# Side-chain substitutions in a minibinder against a GntR-family regulator

This site on a GntR-family transcriptional regulator from Actinomycetes asks a binder to grip a surface made largely of loops. Exposed backbone and small side chains lie among acidic residues and a lysine, so polar groups that give up water need new partners, while bulky hydrophobic groups are scarce.

Target sequence: MADTTWSSVSAPYVRPRKSGEPDAWAEEAAQRGHVGTHQLREVCEVQPPREVAQALNLSQGDVAVVRRRLVLLDGRPIELTDSYYPVAIASGTPLAETRKIPGGAITMLAKLGHEPRETEEGVRARPATDQERQLLEIQPEEWVLVLTRILRTDNGAPIEATVMTMIADGRELRYKMIM

Starting minibinder, 94 residues: MEEKFKLKSLRLKDKGDTYYAILAIDKETGKKTYAVYDLDAETFYIARTVDQLKKLVRNLVPSVKDVKESQVSDPIEDEELRNIIQEAFEKFNN

Structure prediction before any mutation:
Amino acid sequence: MADTTWSSVSAPYVRPRKSGEPDAWAEEAAQRGHVGTHQLREVCEVQPPREVAQALNLSQGDVAVVRRRLVLLDGRPIELTDSYYPVAIASGTPLAETRKIPGGAITMLAKLGHEPRETEEGVRARPATDQERQLLEIQPEEWVLVLTRILRTDNGAPIEATVMTMIADGRELRYKMIM
Amino acid sequence: MEEKFKLKSLRLKDKGDTYYAILAIDKETGKKTYAVYDLDAETFYIARTVDQLKKLVRNLVPSVKDVKESQVSDPIEDEELRNIIQEAFEKFNN
């Protein structure tokens, strides 16, 4: 049976993983009888979008390292994921290299002394851009959900800002809050 | 220290990256579970069926057009890797 709604939660994706642990997306998809994969598309230094620069406390003109990935469900693109790191953290580390990071980026941040303790997320919807339509293989007029996630250490320092652009049709973001 | 799964593997390469297709057979039930281990990323992609394993391989290792279960036949001799895989399948099947 095809699942017409995919419900996503953030917690498995923001914690460091032990070496050899299952990939969080792959595990989530497998629990539902699907195949989840992702591909590293690009790693480079960029002047980040204004909102990302503000989230990372970057000065005007500063650059960040971006790691761009395509997320796939059963071989079909469903999400573009751009993760930004201040060059002060990423330069000279595997975060800045165009290759896979053993254990993933969050684990590498923790190894570098940057343990994530706080996550902040914002979600908005908009029409996809032309590039997003090509990369996500969607039709004109289709919408995306854009989730921006900021990770901070326990002293409030931002260590990663991620922009996730998701095909909106059939996607649900679920949040559970302890009150 | 008895291992809960009999493990079989097939080494796959794509553009300098190394992967293993894995078949885990529960020693008590005979139930089969599959995975692809990405050696370079040190992470797993778990699958419940051979058809899902085939999809994983096509997506992760595009130079390999098809994999058959019978090809997933080699022992995993690296003790550390064996232990990691045993623990992962135990968690997934719970």

Every structure here is predicted, and every binding outcome is inferred from those models rather than measured. Each step alters the parent, meaning the best binder so far.

## Step 1: Phe44Lys and Tyr45Trp

On binder strand 4, Phe44 lies against target Gly20, Glu21 and Pro22 and pairs its backbone with Asp23, while Tyr45 rests on target Asp23 and Ala26. Together the substitutions are predicted to hurt binding, and the parent stays. The variant cannot be placed reliably. Disrupted strand packing is plausible, but neither substitution can be singled out.

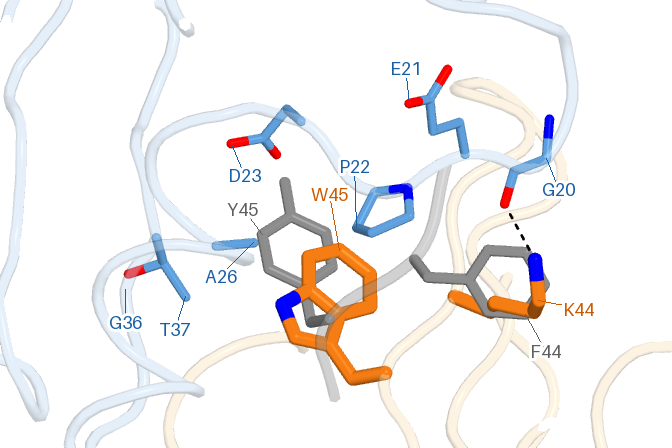
Phe44Lys and Tyr45Trp near target Pro22, Asp23 and Ala26, with old side chains gray, new ones orange and target residues blue. The close-ups each come from a single predicted structure, whose polar contacts are dashed; some don't hold up in repeat predictions, and the text doesn't count them.

## Step 2: Asn59Glu

Asn59, on binder helix 1, leans on target Thr37. Predicted affinity improves, and this variant becomes the parent. Glu59 keeps that packing and hydrogen-bonds to target Thr37 and the Gly75 backbone. Its extra length probably brings these partners within reach.

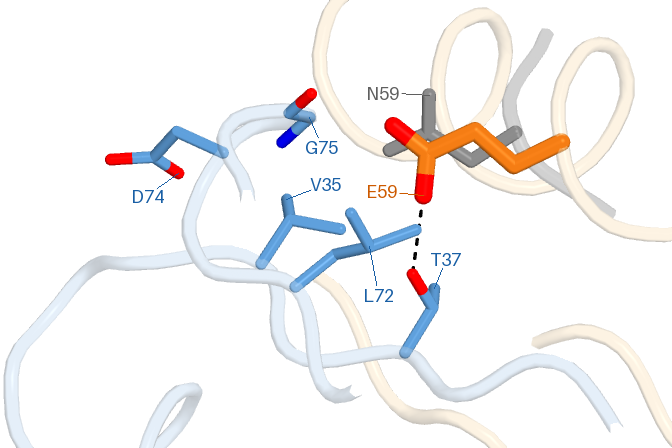
Asn59Glu beside target Thr37 and Gly75.

## Step 3: Asp38Pro and Lys55Arg

Asp38, on binder strand 3, forms a salt bridge with target Lys100, and Lys55, on helix 1, touches target Val35 and Asp74. The altered complex is expected to form less readily, so both substitutions are dropped. No dependable binding geometry emerges. Proline removes a charge and may distort the strand, though arginine could also contribute.

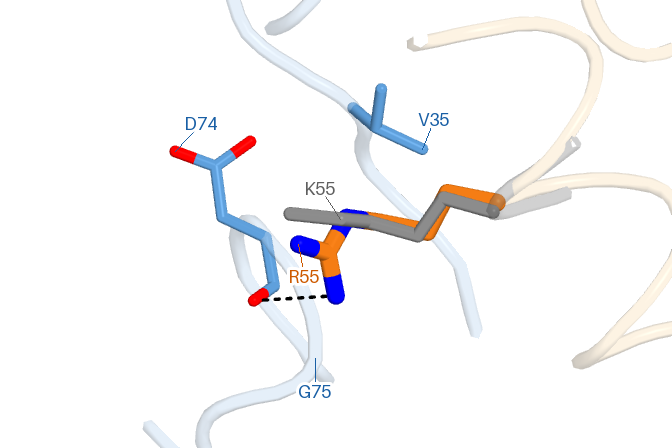
Lys55Arg beside target Val35 and Asp74.

## Step 4: Asp38Asn and Phe92His

Binder Asp38 pairs with target Lys100, while Phe92, on helix 2, covers target Ala30 and Gln31. Of parent and variant, the parent is by far the better predicted binder. The variant's placement is uncertain. Asparagine keeps aspartate's size without its charge, which suggests the salt bridge matters, but histidine's effect is not separated.

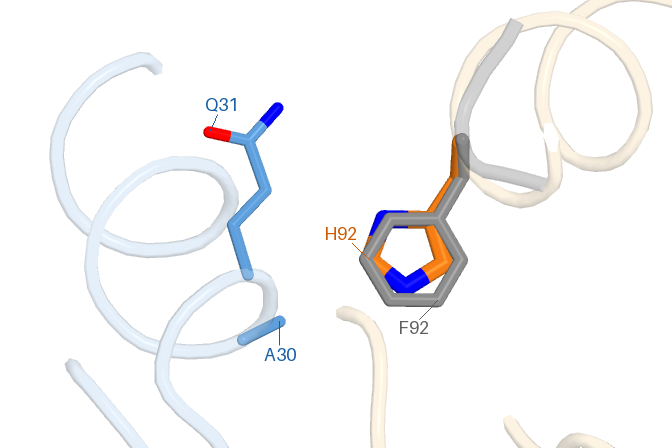
Phe92His beside target Ala30 and Gln31.

## Step 5: Ala88Gln

Ala88, on binder helix 2, only grazes target Gly20. The substitution neither helps nor hurts modelled binding and is not retained. Gln88 reaches target Pro22, and binder Glu42 gains hydrogen bonds to target Ser19 and Gly20, so added contacts need not bring an advantage.

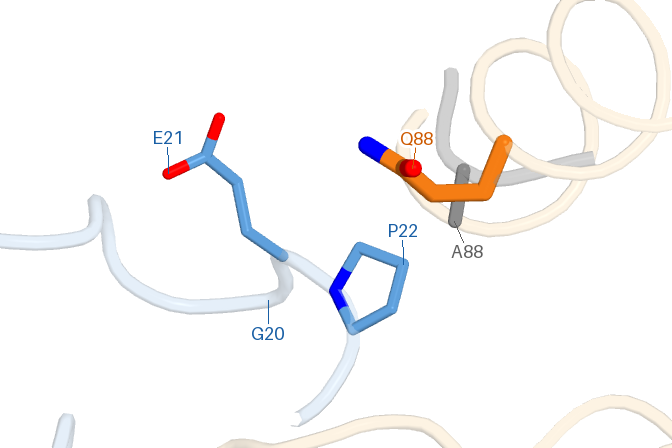
Ala88Gln beside target Gly20, Glu21 and Pro22.

## Step 6: Tyr45Thr and Phe92Asn

Binder Tyr45 sits on target Asp23 and Ala26, and binder Phe92 on target Ala30 and Gln31. Computed affinity declines, and the parent stays. Thr45 scarcely reaches Ala26, Asn92 finds no steady partner, and binder Phe44 loses its backbone bond to Asp23. The smaller side chains may leave strand 4 less well seated.

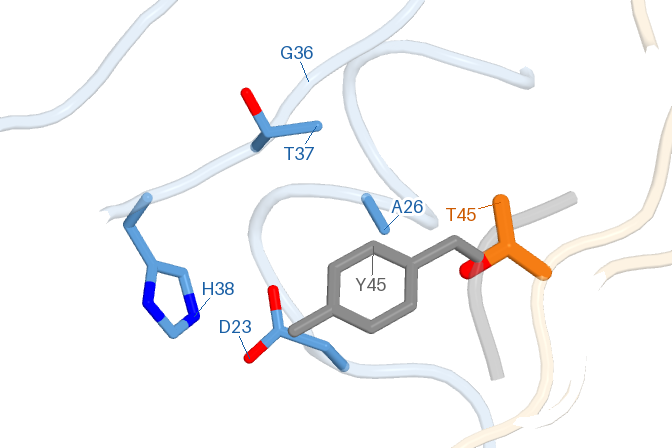
Tyr45Thr beside target Asp23 and Ala26.

## Step 7: Tyr19Gln and Glu59Trp

Tyr19, on binder strand 2, hydrogen-bonds to target Lys100, as binder Glu59 does to target Thr37 and Gly75. The complex is predicted to form less readily, and the pair is set aside. The model offers no trustworthy arrangement, so the loss of these polar links is only a possible cause.

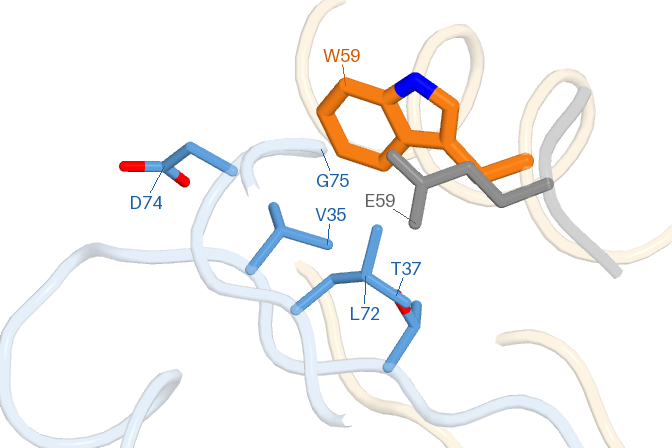
Glu59Trp beside target Thr37, Leu72 and Gly75.

## Step 8: Phe92Gln

The ring of binder Phe92 lies over target Ala30 and Gln31. Neither parent nor variant is the better predicted binder, and phenylalanine stays. Gln92 merely brushes target Pro22, suggesting that the ring's packing is dispensable in this parent.

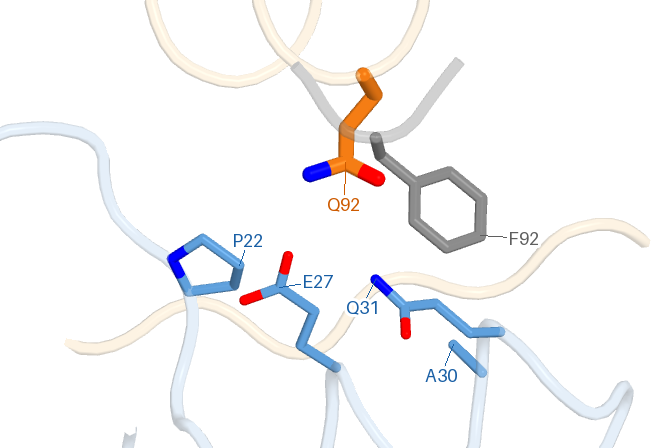
Phe92Gln near target Pro22, Ala30 and Gln31.

## Step 9: Ile84Lys

Ile84, on binder helix 2, rests against target Gly20. Lysine leaves predicted binding about the same and is not kept. It hydrogen-bonds to target Ser19, perhaps an even trade for the lost packing.

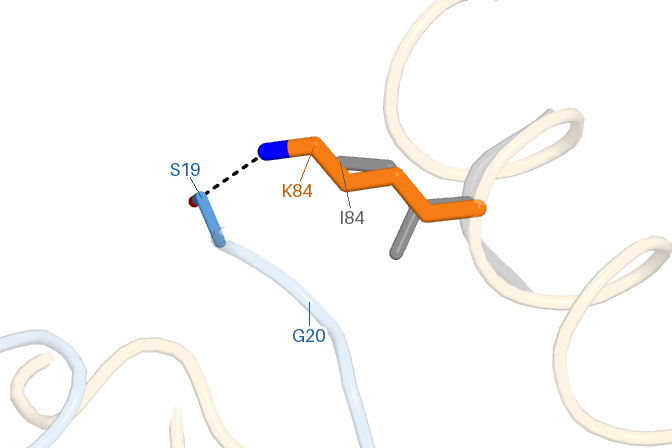
Ile84Lys beside target Ser19 and Gly20.

## Step 10: Ile46Pro and Lys91His

Ile46, on binder strand 4, contacts target Pro22, and Lys91, on helix 2, hardly meets target Glu21. Predicted affinity rises greatly, and both substitutions carry forward.

Pro46 fits against target Pro22, Ala26, Glu27 and Ala30, while His91 touches Pro22 and hydrogen-bonds to Glu27. Binder Thr43 also gains a hydrogen bond to target Arg17, and binder Lys55 a salt bridge to target Asp74. Compact rings may suit this junction of loop and helix, though their separate contributions are unknown.

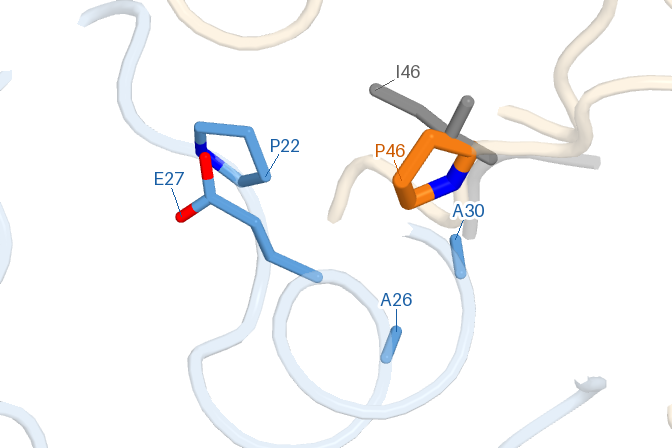
Ile46Pro beside target Pro22, Ala26, Glu27 and Ala30.

## Step 11: Asp38Tyr and Phe92Leu

Binder Asp38 pairs with target Lys100, and binder Phe92 contacts target Ala30 and Gln31. The complex is expected to form far less readily, so the parent stays. Tyr38 touches Lys100 without a salt bridge, binder Asp17 and Tyr19 lose their bonds to that lysine, and Leu92 shifts to target Pro22. Breaking up the polar cluster is a likely cause, although leucine may share responsibility.

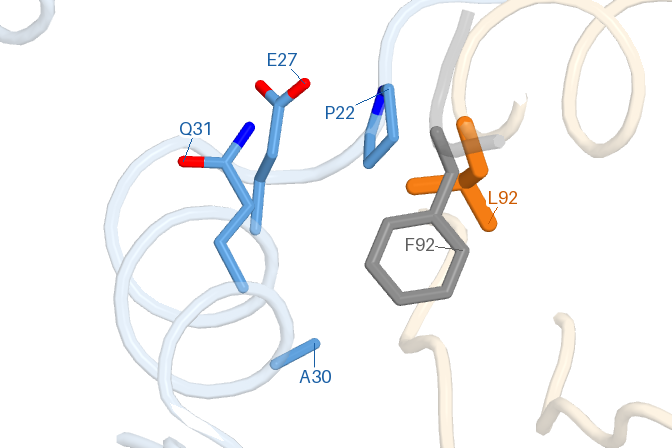
Phe92Leu near target Pro22, Ala30 and Gln31.

## Step 12: Glu87Tyr and His91Asn

On binder helix 2, Glu87 skims target Ser19 and Gly20, while His91 engages target Pro22 and Glu27. The parent is the better predicted binder and remains. Tyr87 settles on Gly20, but Asn91 is left in only marginal contact with histidine's partners, possibly because it is shorter.

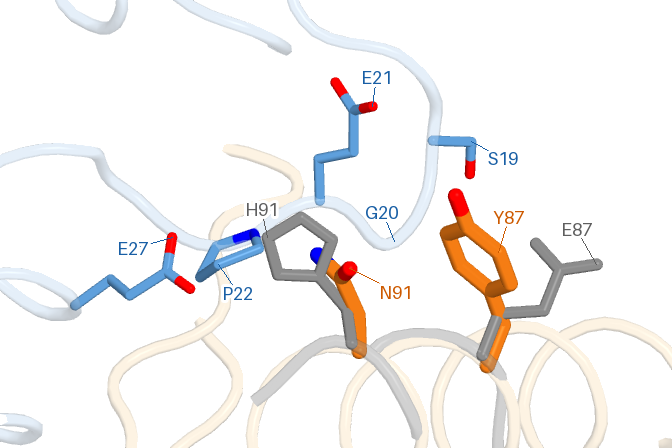
Glu87Tyr and His91Asn near target Gly20, Pro22 and Glu27.

## Step 13: Ile84Ala and Phe92Tyr

Binder Ile84 now lightly touches target Ser19 and Gly20. Binder Phe92 covers target Ala30 and Gln31, its backbone bonding to the latter. The pair greatly hurts modelled binding and is dropped. Ala84 grazes Gly20, Tyr92 keeps only Ala30, and binder Ala88 loses its backbone bond to Gly20. These changes do not fully explain so large a decline, given the earlier tolerance at both positions.

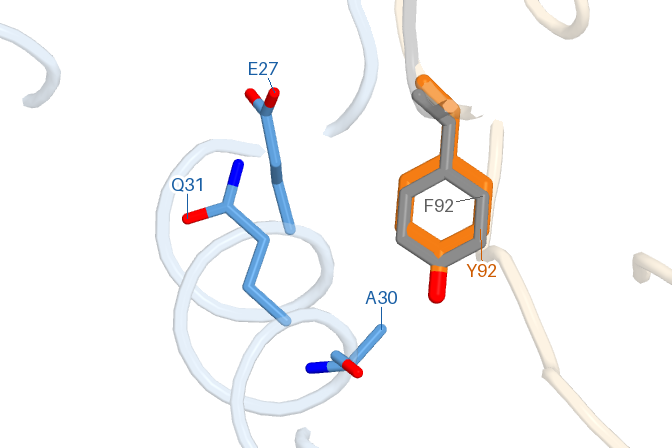
Phe92Tyr beside target Glu27, Ala30 and Gln31.

## Step 14: Ala41Asp and Glu59Asn

Ala41, in a binder loop, touches target Lys100 and pairs its backbone with Gly103, while binder Glu59 bonds to target Thr37 and Gly75. Computed affinity falls, and the parent stays. Asp41 keeps alanine's contacts and adds a backbone bond to target Arg17, but Asn59 loses glutamate's hydrogen bonds, and binder Lys55 parts from target Asp74. Step 2 makes the return to asparagine a likely contributor.

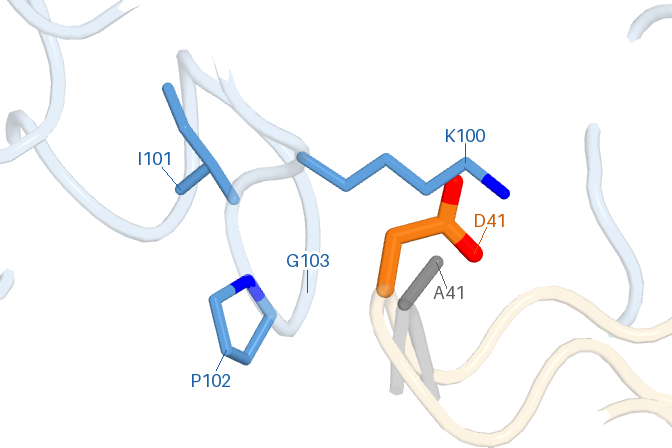
Ala41Asp beside target Lys100, Pro102 and Gly103.

## Step 15: Lys55Leu and Ala88Gln

Binder Lys55 lies on target Val35 and forms a salt bridge with Asp74, while binder Ala88 touches target Gly20 and bonds to its backbone. The complex is predicted to form more readily, making this variant the parent.

Leu55 retains the packing without the salt bridge, and Gln88 lies against Gly20. Binder Tyr37 gains contact with Gly20, and binder Glu42 hydrogen-bonds to target Ser19. Leucine may suit the nonpolar Val35 better. Ala88Gln alone made no difference earlier, but in another parent, so the credit remains shared.

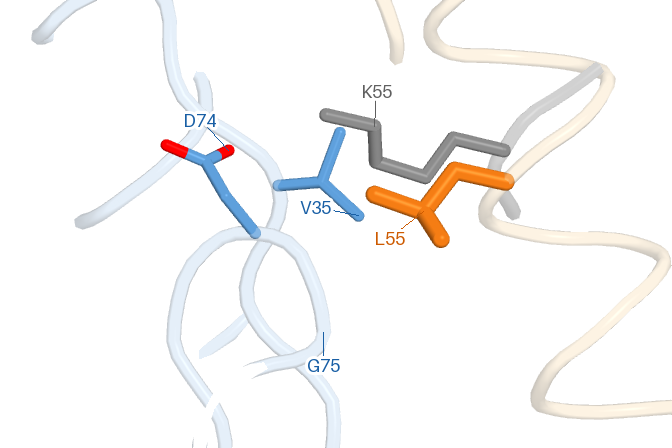
Lys55Leu beside target Val35 and Asp74.

## Step 16: Tyr19Phe and Gln52Arg

Binder Tyr19 hydrogen-bonds to target Lys100. Gln52, on binder helix 1, bonds to the target Gly33 backbone and touches Val35. The parent is the better predicted binder and is retained. Arg52 keeps glutamine's contacts and adds a salt bridge to target Asp74, while Phe19 barely reaches Lys100. Losing the hydroxyl may cost more than the new charge pair returns.

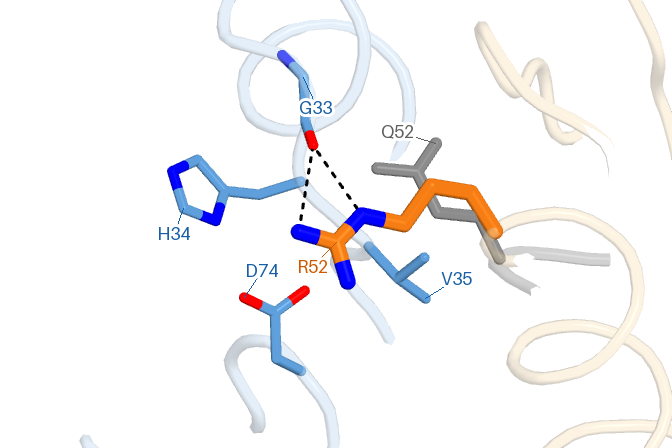
Gln52Arg beside target Gly33, Val35 and Asp74.

## The resulting design and what the target favors

The best design comes from step 15 and carries Ile46Pro, Lys55Leu, Asn59Glu, Ala88Gln and Lys91His. Its predicted binding is far better than that of the start, and its interface is modelled with confidence.

Final sequence: MEEKFKLKSLRLKDKGDTYYAILAIDKETGKKTYAVYDLDAETFYPARTVDQLKLLVRELVPSVKDVKESQVSDPIEDEELRNIIQEQFEHFNN

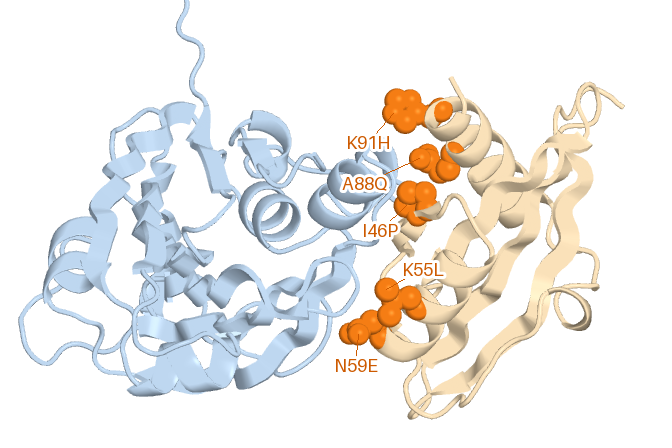
The final complex, with the target pale blue, the binder pale orange and side chains that differ from the start as orange spheres.

The predictions favor surrounding target Lys100 with carboxylates at binder positions 17 and 38 and a tyrosine hydroxyl at 19. Along strand 4, they favor backbone pairing with the target's Gly20 to Asp23 loop, aromatic residues at 44 and 45, and a compact Pro46 against the target helix, accompanied by binder His91 bonding to target Glu27.

On helix 1, glutamate at 59 has the clearest individual support, and in the final model it touches target Thr37 and bonds to Gln39. Leucines at binder positions 55 and 56 cover target Val35, with Leu55 favored in combination with Gln88.

The predictions disfavor variants that remove the binder's Asp38 charge or Tyr19 hydroxyl, replace its strand 4 aromatics or shorten His91, although all of that evidence comes from paired substitutions. Positions 84 and 92 each tolerate a polar residue in an earlier parent, but keeping isoleucine and phenylalanine is the safer predicted choice once Pro46 and His91 are present.